# Shaping a minibinder against XisI

An aspartate sits between a threonine and a leucine in a loop of the bacterial protein XisI, placing a negative charge beside a nonpolar patch. This loop is part of the target site for a helical minibinder of 63 residues.

Target sequence: MDKITEYKTIVSALVTEIAEMTPADEQAETQLIIDNERGHYLLFSVGWQQNRREYLPFVHIDIQPNGRVYIQHDGTDLKIALLLVEKGIPKQDIVLAFQAPHRRHLIGEFAVA

Starting binder: NNSADDPIRRRVLKRFAYASLWLLKRALKKGDKKAIAYYRRKLRNLLRKVGDEKFAKKFEKYL

This is the structural model for those sequences.
């Protein structure tokens, strides 16, 4: 099994689990969006706060053709990067993309690009 | 200056509460006493900051 297919399986399972832990409430639902072919994994909070529209992405992970997993946004308190490491994705294959490229070396063990 | 009344901040705190509950459930399954104590305390603090009694009641059986 190639590395990218394995990472897609791991990431898909994780975002599905995150969706299941964040149930719908009277104001908003969690919408899970997976494009396994192109390697895009997103969670949105969608709903209404009284008369205010809630439309907020809170998880966005990309798996790029270079074989690395890009965390574009982690709006959870789960520390998604560390969960991915626990599930078998090496730190050198994870990019904390929510950090500007020149700041990524300050985070330590993760990939910078 | 009460940022807890901000609807966006309140949504983030609620999401953090669900994340803390998920991590607490994992800690309970593993029998990890230090993690259990940590995530219970974190969850209680988050629920206090949310300030919504109906929401907090959803977590009651885990605390």
């Amino acid at each position: 099994m190639d590395k990218i297919t394995e990472y897609k399986t791991i990431v898909s399972a994780l975002v599905t689990e995150i969706a299941e832990m964040t149930p719908a409430d009277e104001q908003a639902e969690t919408q899970l969006i997976i494009d396994n072919e192109r390697g895009h994994y997103l969670l949105f909070s969608v709903g209404w706060q009284q008369n205010r529209r809630e439309y907020l992405p809170f998880v966005h992970i990309d798996i790029q053709p270079n074989g690395r997993v890009y965390i574009q946004h982690d709006g959870t308190d789960l520390k998604i990067a560390l969960l991915l490491v626990e599930k078998g994705i090496p730190k050198q294959d994870i990019v904390l993309a929510f950090q500007a490229p020149h700041r990524r070396h300050l985070i330590g063990e993760f990939a910078v690009a | 200056n009460n940022s807890a009344d901000d609807p966006i901040r309140r949504r983030v705190l609620k999401r953090f509460a669900y994340a803390s509950l998920w991590l607490l459930k994992r800690a309970l399954k593993k029998g990890d006493k230090k993690a259990i104590a940590y995530y219970r305390r974190k969850l209680r603090n988050l629920l206090r900051k949310v300030g919504d009694e109906k929401f907090a009641k959803k977590f009651e059986k885990y605390l």

All structures and outcomes here are computed rather than measured, so each verdict on binding is a prediction from a modeled interface.

## Round 1: proline 7 to glutamine, alanine 19 to asparagine, leucine 23 to tyrosine

Q: How does the starting binder respond to three more polar side chains in its first helix?

A: Predicted binding is greatly reduced. Originally, Pro7 rests against target Gln49 and Arg52, while Ala19 and Leu23 meet target Leu78. The variant cannot be placed reliably. Larger, more polar groups may crowd that leucine, but no single mutation can be blamed.

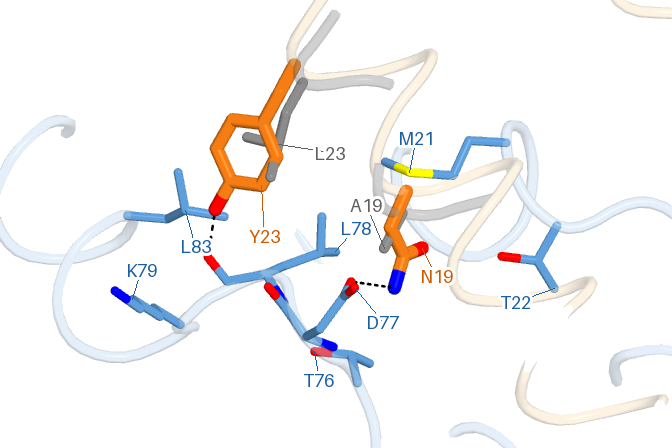
Alanine 19 to asparagine and leucine 23 to tyrosine near target Met21 and Leu78, with old side chains gray, new ones orange and target residues blue. Dashes in these pictures mark polar contacts in a single prediction; some don't hold up in repeat predictions, and the text doesn't count them.

## Round 2: alanine 19 to glycine

Q: What happens when this first-helix position gives up its methyl group?

A: The mutation is computed to be favorable, and the variant becomes the current lead. Alanine packed against target Leu78, whereas glycine only grazes Leu78 and Met21. Binder Lys30 also loses its salt bridge to target Glu86. These contacts do not explain the gain, though less bulk may let the helix settle differently.

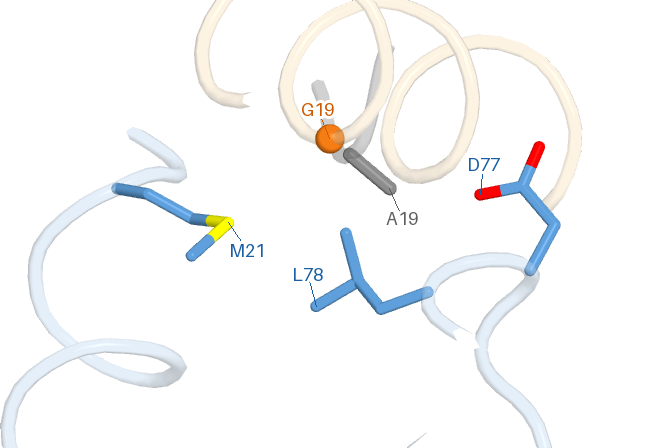
Alanine 19 to glycine beside target Met21, Asp77 and Leu78.

## Round 3: phenylalanine 16 to arginine

Q: How does a positive charge compare with an aromatic ring at this first-helix position?

A: The variant is predicted to bind worse than the current lead. Phe16 lies against target Thr76 and Asp77. Arginine adds a salt bridge to Asp77 but leaves Thr76, and in this setting the charge pair apparently does not repay the lost packing.

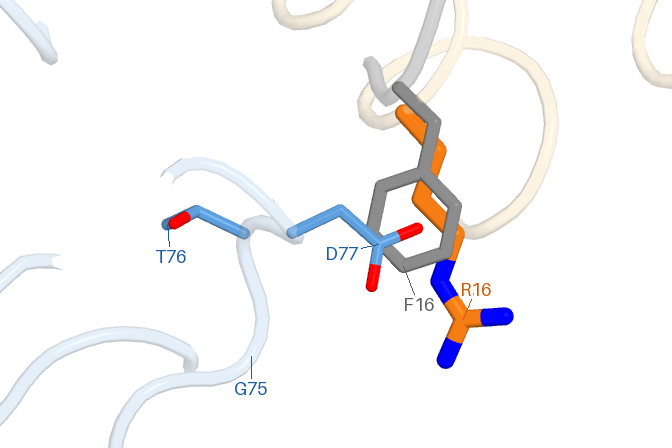
Phenylalanine 16 to arginine near target Gly75, Thr76 and Asp77.

## Round 4: proline 7 to aspartate

Q: What does an acid do near the start of the first helix?

A: It brings a predicted loss. Either residue touches target Gln49, but the neighbors rearrange. Binder Asp6 loses its salt bridge to target Arg52, and binder Ile8 leaves target Arg52 and Glu54. A new contact from binder Ala4 to Arg52 seems not to compensate. Rigid proline may help position this end of the helix.

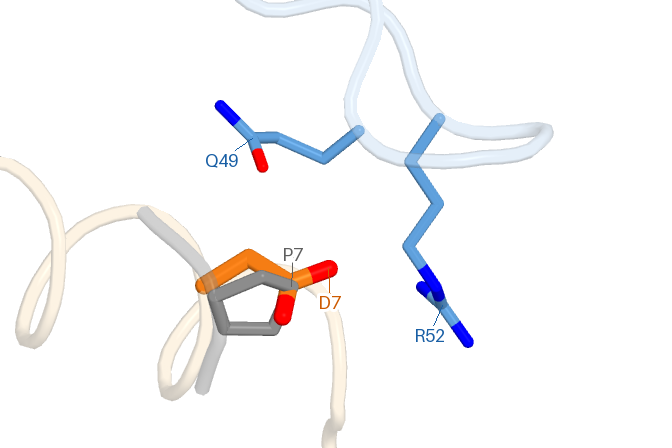
Proline 7 to aspartate beside target Gln49 and Arg52.

## Round 5: arginine 11 to tryptophan

Q: What follows when a broad ring replaces this first-helix charge?

A: Predicted binding falls sharply. Arg11 forms salt bridges with target Asp25 and Glu54, and the variant has no dependable bound arrangement. Neutral tryptophan cannot balance those acids, which probably contributes.

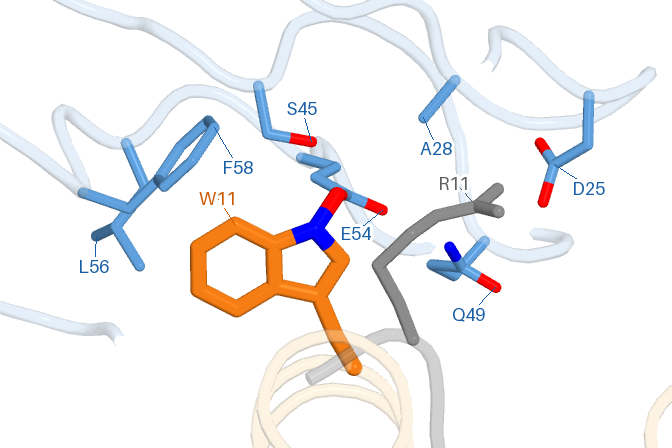
Arginine 11 to tryptophan among target Asp25, Glu54 and Leu56.

## Round 6: tryptophan 22 to lysine, arginine 26 to serine, lysine 42 to asparagine

Q: How do two mutations in the first helix and one in the second fare together?

A: They are computed to be strongly unfavorable. In the current lead, Trp22 hydrogen-bonds to target Glu17 and covers target Met21 and Leu83. Arg26 pairs with target Glu86, and Lys42 with target Asp77. The variant's placement is uncertain, plausibly because a large ring and both charge pairs go at once.

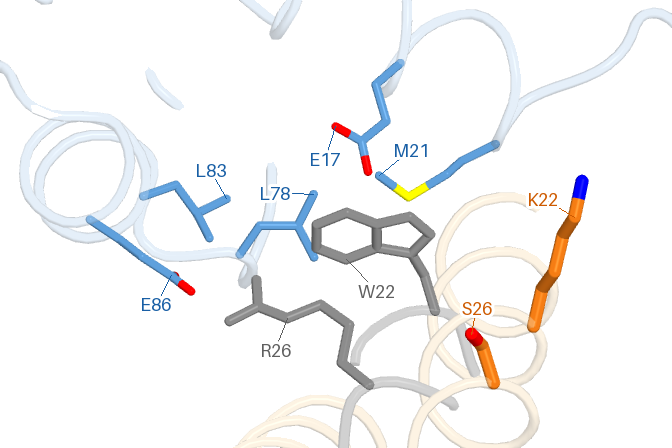
Tryptophan 22 to lysine and arginine 26 to serine near target Glu17, Met21, Leu83 and Glu86.

## Round 7: tyrosine 18 to lysine

Q: What is the effect of exchanging this first-helix ring for a flexible, charged chain?

A: The result is a large predicted loss. Tyr18 leans on target Thr22 and Pro23, while the lysine variant yields no trustworthy complex. Aromatic faces pack well against proline, and lysine probably offers a poor substitute.

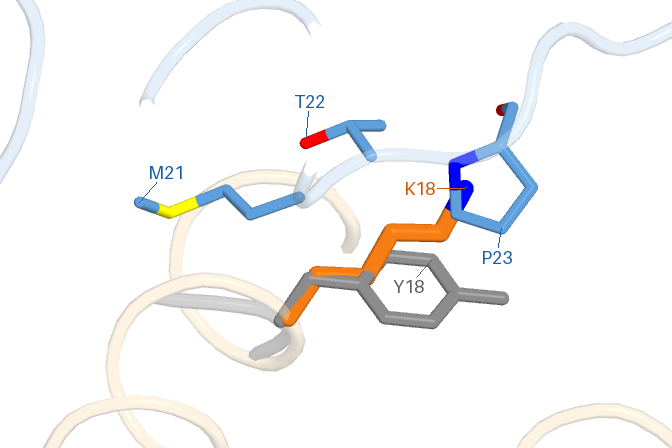
Tyrosine 18 to lysine near target Met21, Thr22 and Pro23, with the variant laid onto the earlier design's pose.

## Round 8: arginine 15 to isoleucine

Q: What follows when a branched hydrocarbon replaces this first-helix charge?

A: Predicted binding is improved, and Ile15 joins Gly19 in the current lead. Isoleucine keeps arginine's contact with target Phe58 and adds target Thr76, suggesting that this patch suits a compact nonpolar group. Binder Arg11 gains packing against target Ser45 and Leu56. Target Arg52 now meets binder Pro7, losing its contacts with Asp6 and Ile8.

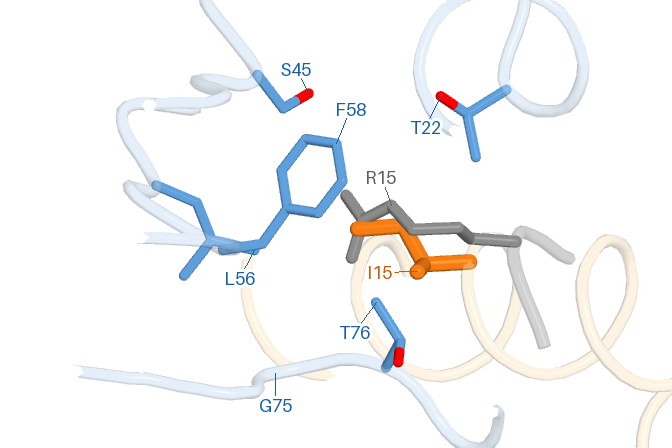
Arginine 15 to isoleucine near target Leu56, Phe58 and Thr76.

## Round 9: phenylalanine 16 to lysine, leucine 23 to asparagine, alanine 35 to glycine

Q: How do two polar residues in the first helix combine with a glycine in the second?

A: This combination is predicted to bind worse. Lys16 keeps the contact with target Asp77 but not Thr76. Asn23 trades packing against target Leu78 for a hydrogen bond to the Asp77 backbone. Position 35 makes no lasting contact either way. Lost packing or a looser helix could be responsible, but the effects cannot be separated.

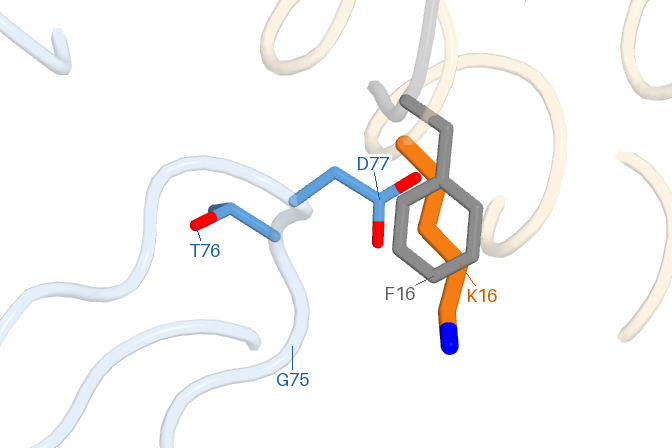
Phenylalanine 16 to lysine beside target Gly75, Thr76 and Asp77.

## Round 10: aspartate 5 to glutamate, proline 7 to histidine, phenylalanine 16 to threonine

Q: What comes of altering the binder's opening loop and first helix together?

A: Predicted binding is much reduced. Glu5 loses a faint contact with target Arg52, His7 keeps proline's partners and adds a hydrogen bond to target Gln49, and Thr16 meets target Asp77 without Thr76. Binder Lys14 loses its salt bridge to target Asp25, and binder Ile8 and Arg11 lose some packing. The cost may be spread along the helix.

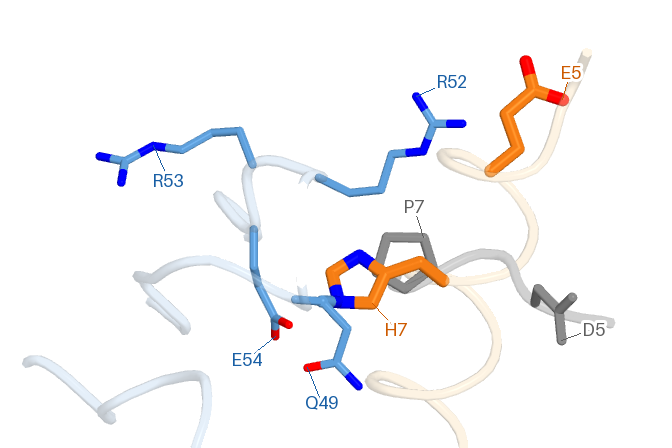
Proline 7 to histidine and aspartate 5 to glutamate near target Gln49, Arg52 and Glu54.

## Round 11: arginine 11 to proline, isoleucine 15 to valine, leucine 23 to phenylalanine

Q: How does the first helix take three nonpolar replacements?

A: The set is computed to be highly unfavorable, with no reliable docking. It removes Arg11's bridges to target Asp25 and Glu54, trims the side chain facing target Phe58 and Thr76, and enlarges the one facing target Leu78. Proline within a helix may also distort the backbone.

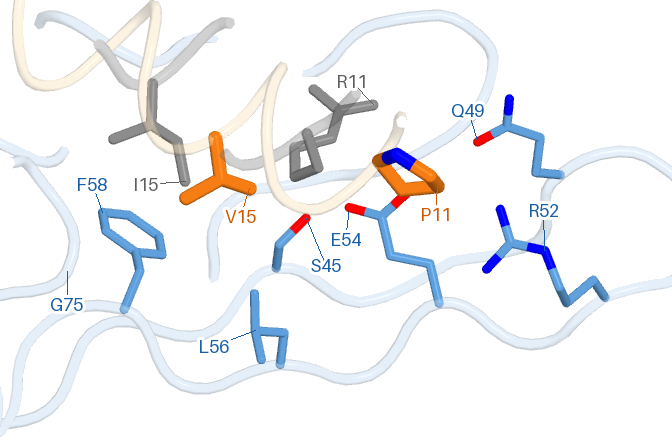
Arginine 11 to proline and isoleucine 15 to valine near target Glu54, Leu56 and Phe58.

## Round 12: valine 12 to methionine, phenylalanine 16 to lysine, tryptophan 22 to histidine

Q: What do a longer chain, a new charge and a smaller ring do in the first helix?

A: Together they give a predicted gain, and all three enter the current lead. Met12 packs against target Leu56, which valine only brushed. Lys16 gives up target Thr76 but forms a salt bridge with Asp77. His22 retains target Met21 and Leu78 while releasing Glu17 and Leu83.

Elsewhere, binder Pro7 gains a backbone hydrogen bond to target Gln49, and binder Arg11 bonds to target Ser45 and the Pro23 backbone. No mutation can be credited alone, and Lys16 also appeared in the unfavorable round 9.

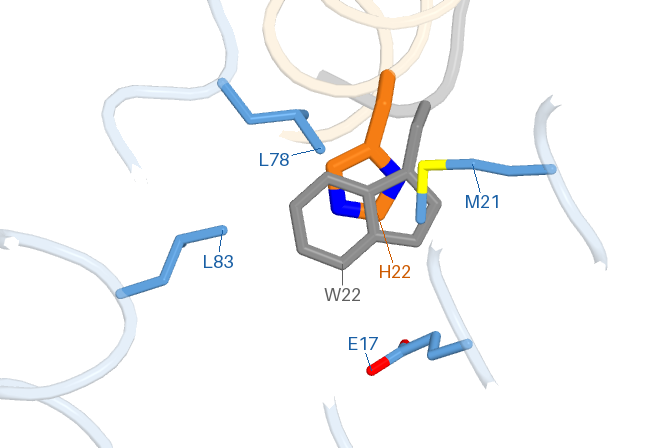
Tryptophan 22 to histidine among target Glu17, Met21, Leu78 and Leu83.

## Round 13: aspartate 5 to lysine

Q: What does reversing a charge in the opening loop do?

A: Predicted binding is essentially unchanged, so the current lead stays. Position 5 loses its backbone hydrogen bond to target Arg52, and binder Pro7 loses its own to target Gln49. Those bonds seem to add little.

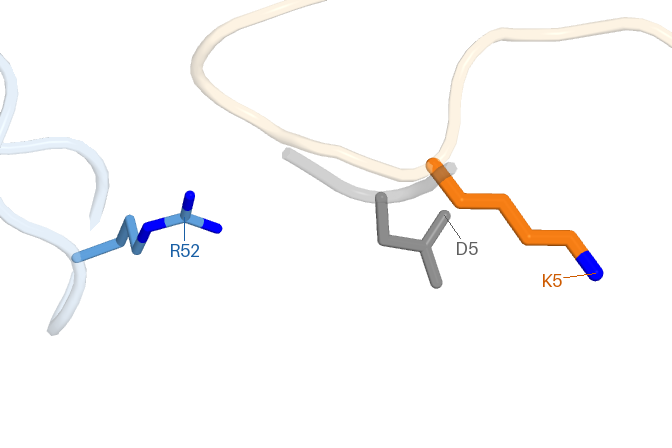
Aspartate 5 to lysine near target Arg52.

## Round 14: isoleucine 8 to methionine

Q: How does an unbranched chain compare early in the first helix?

A: It is computed to be unfavorable. Ile8 touches target Glu54, Tyr55 and Leu56, but methionine keeps only Tyr55. Binder Met12 also leaves target Leu56, and binder Ile15 leaves target Thr22. Isoleucine's branched shape may help seat this whole stretch.

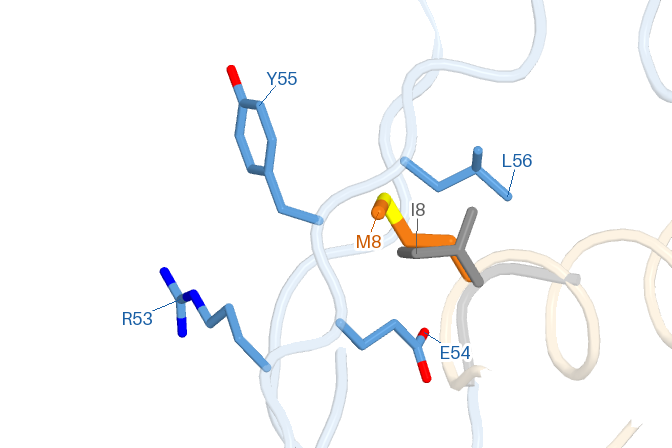
Isoleucine 8 to methionine beside target Glu54, Tyr55 and Leu56.

## Round 15: serine 20 to threonine

Q: What happens when this first-helix position acquires a methyl group?

A: The mutation is predicted to be about neutral and is not kept. Serine skims target Asp77, and threonine skims both Thr76 and Asp77, as might be expected at the interface's edge.

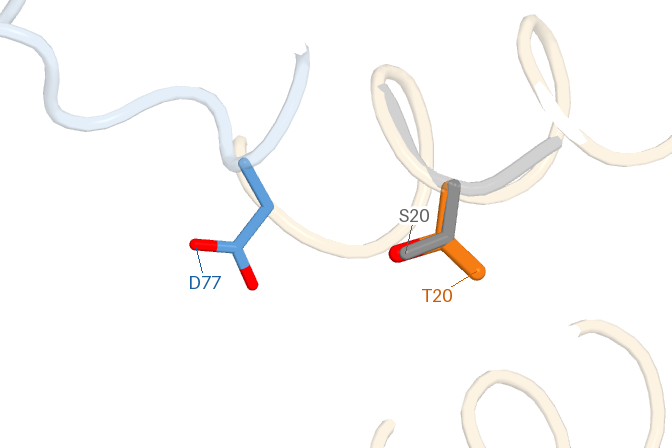
Serine 20 to threonine near target Asp77.

## Round 16: lysine 14 to histidine

Q: How does a small polar ring fare in place of this first-helix amine?

A: Predicted binding is reduced. Lys14 forms a salt bridge with target Asp25, which the shorter, mostly neutral histidine hardly reaches. Binder Arg11 also loses its bridge to Asp25, while gaining contacts with target Ala24 and Thr30. Leaving that acid unpaired is the likely cost.

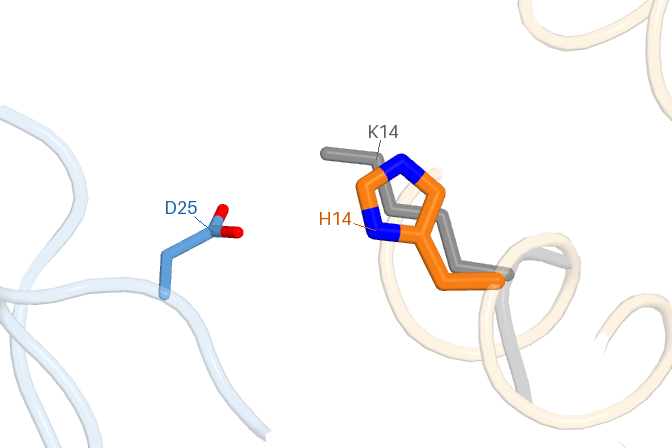
Lysine 14 to histidine beside target Asp25.

## Round 17: aspartate 6 to tyrosine, arginine 11 to serine, histidine 22 to methionine

Q: What results from one mutation in the opening loop and two in the first helix?

A: The variant is predicted to bind far worse. Tyr6 loses a marginal contact with target Arg52, and Met22 exchanges target Met21 for Glu17 while keeping Leu78. Ser11 retains just a hydrogen bond to target Glu54 in place of arginine's network. That loss is a plausible cause given round 5, though it is not isolated here.

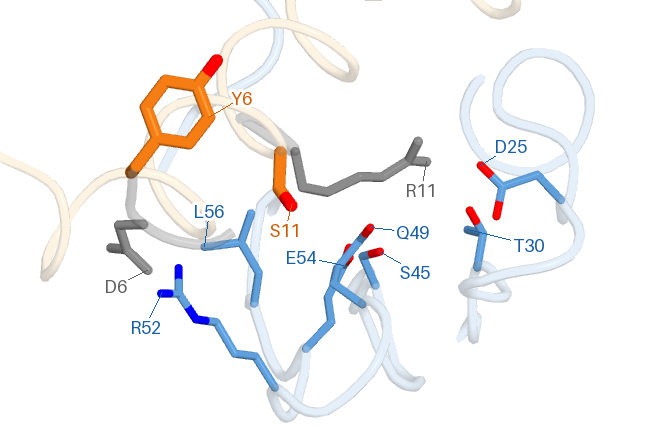
Arginine 11 to serine and aspartate 6 to tyrosine near target Asp25, Ser45, Arg52 and Glu54.

## The resulting design

The best design overall comes from round 12 and is predicted to bind far better than the start. It carries valine 12 to methionine, arginine 15 to isoleucine, phenylalanine 16 to lysine, alanine 19 to glycine and tryptophan 22 to histidine.

Final binder: NNSADDPIRRRMLKIKAYGSLHLLKRALKKGDKKAIAYYRRKLRNLLRKVGDEKFAKKFEKYL

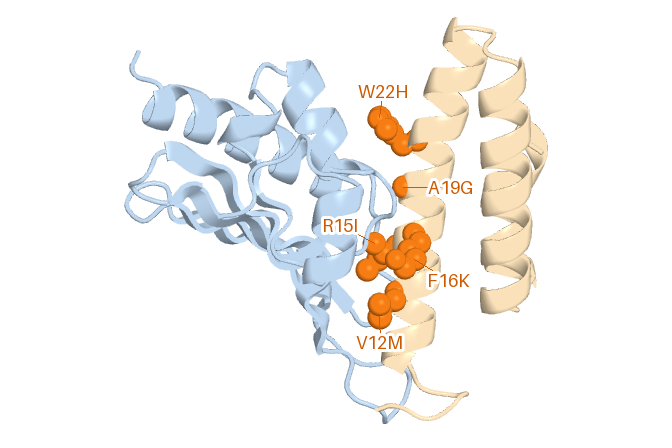
The final complex, with the target pale blue, the binder pale orange and side chains that differ from the start as orange spheres.

## What XisI wants from a binder

The predictions favor one main helix that offers long, positive side chains to the target's acids. Binder Arg11 bridges target Asp25 and Glu54, with binder Lys14 also pairing with Asp25. Binder Lys16 and Lys42 meet target Asp77, and binder Arg26 meets target Glu86, although their individual worth is untested.

Around these charges, the predictions favor closely fitted packing: Pro7 against target Gln49 and Arg52, branched Ile8 alongside Met12 at target Leu56, nonpolar Ile15 at target Phe58 and Thr76, and aromatic Tyr18 over target Pro23. Near target Leu78, the preferred design combines tiny Gly19 with His22 and Leu23.

Binder positions 5 and 20 tolerate the mutations tried. The predictions argue against removing the charge at 11 or 14, replacing the ring at 7 or 18, unbranching position 8, or assuming that a new polar bond will repay lost packing.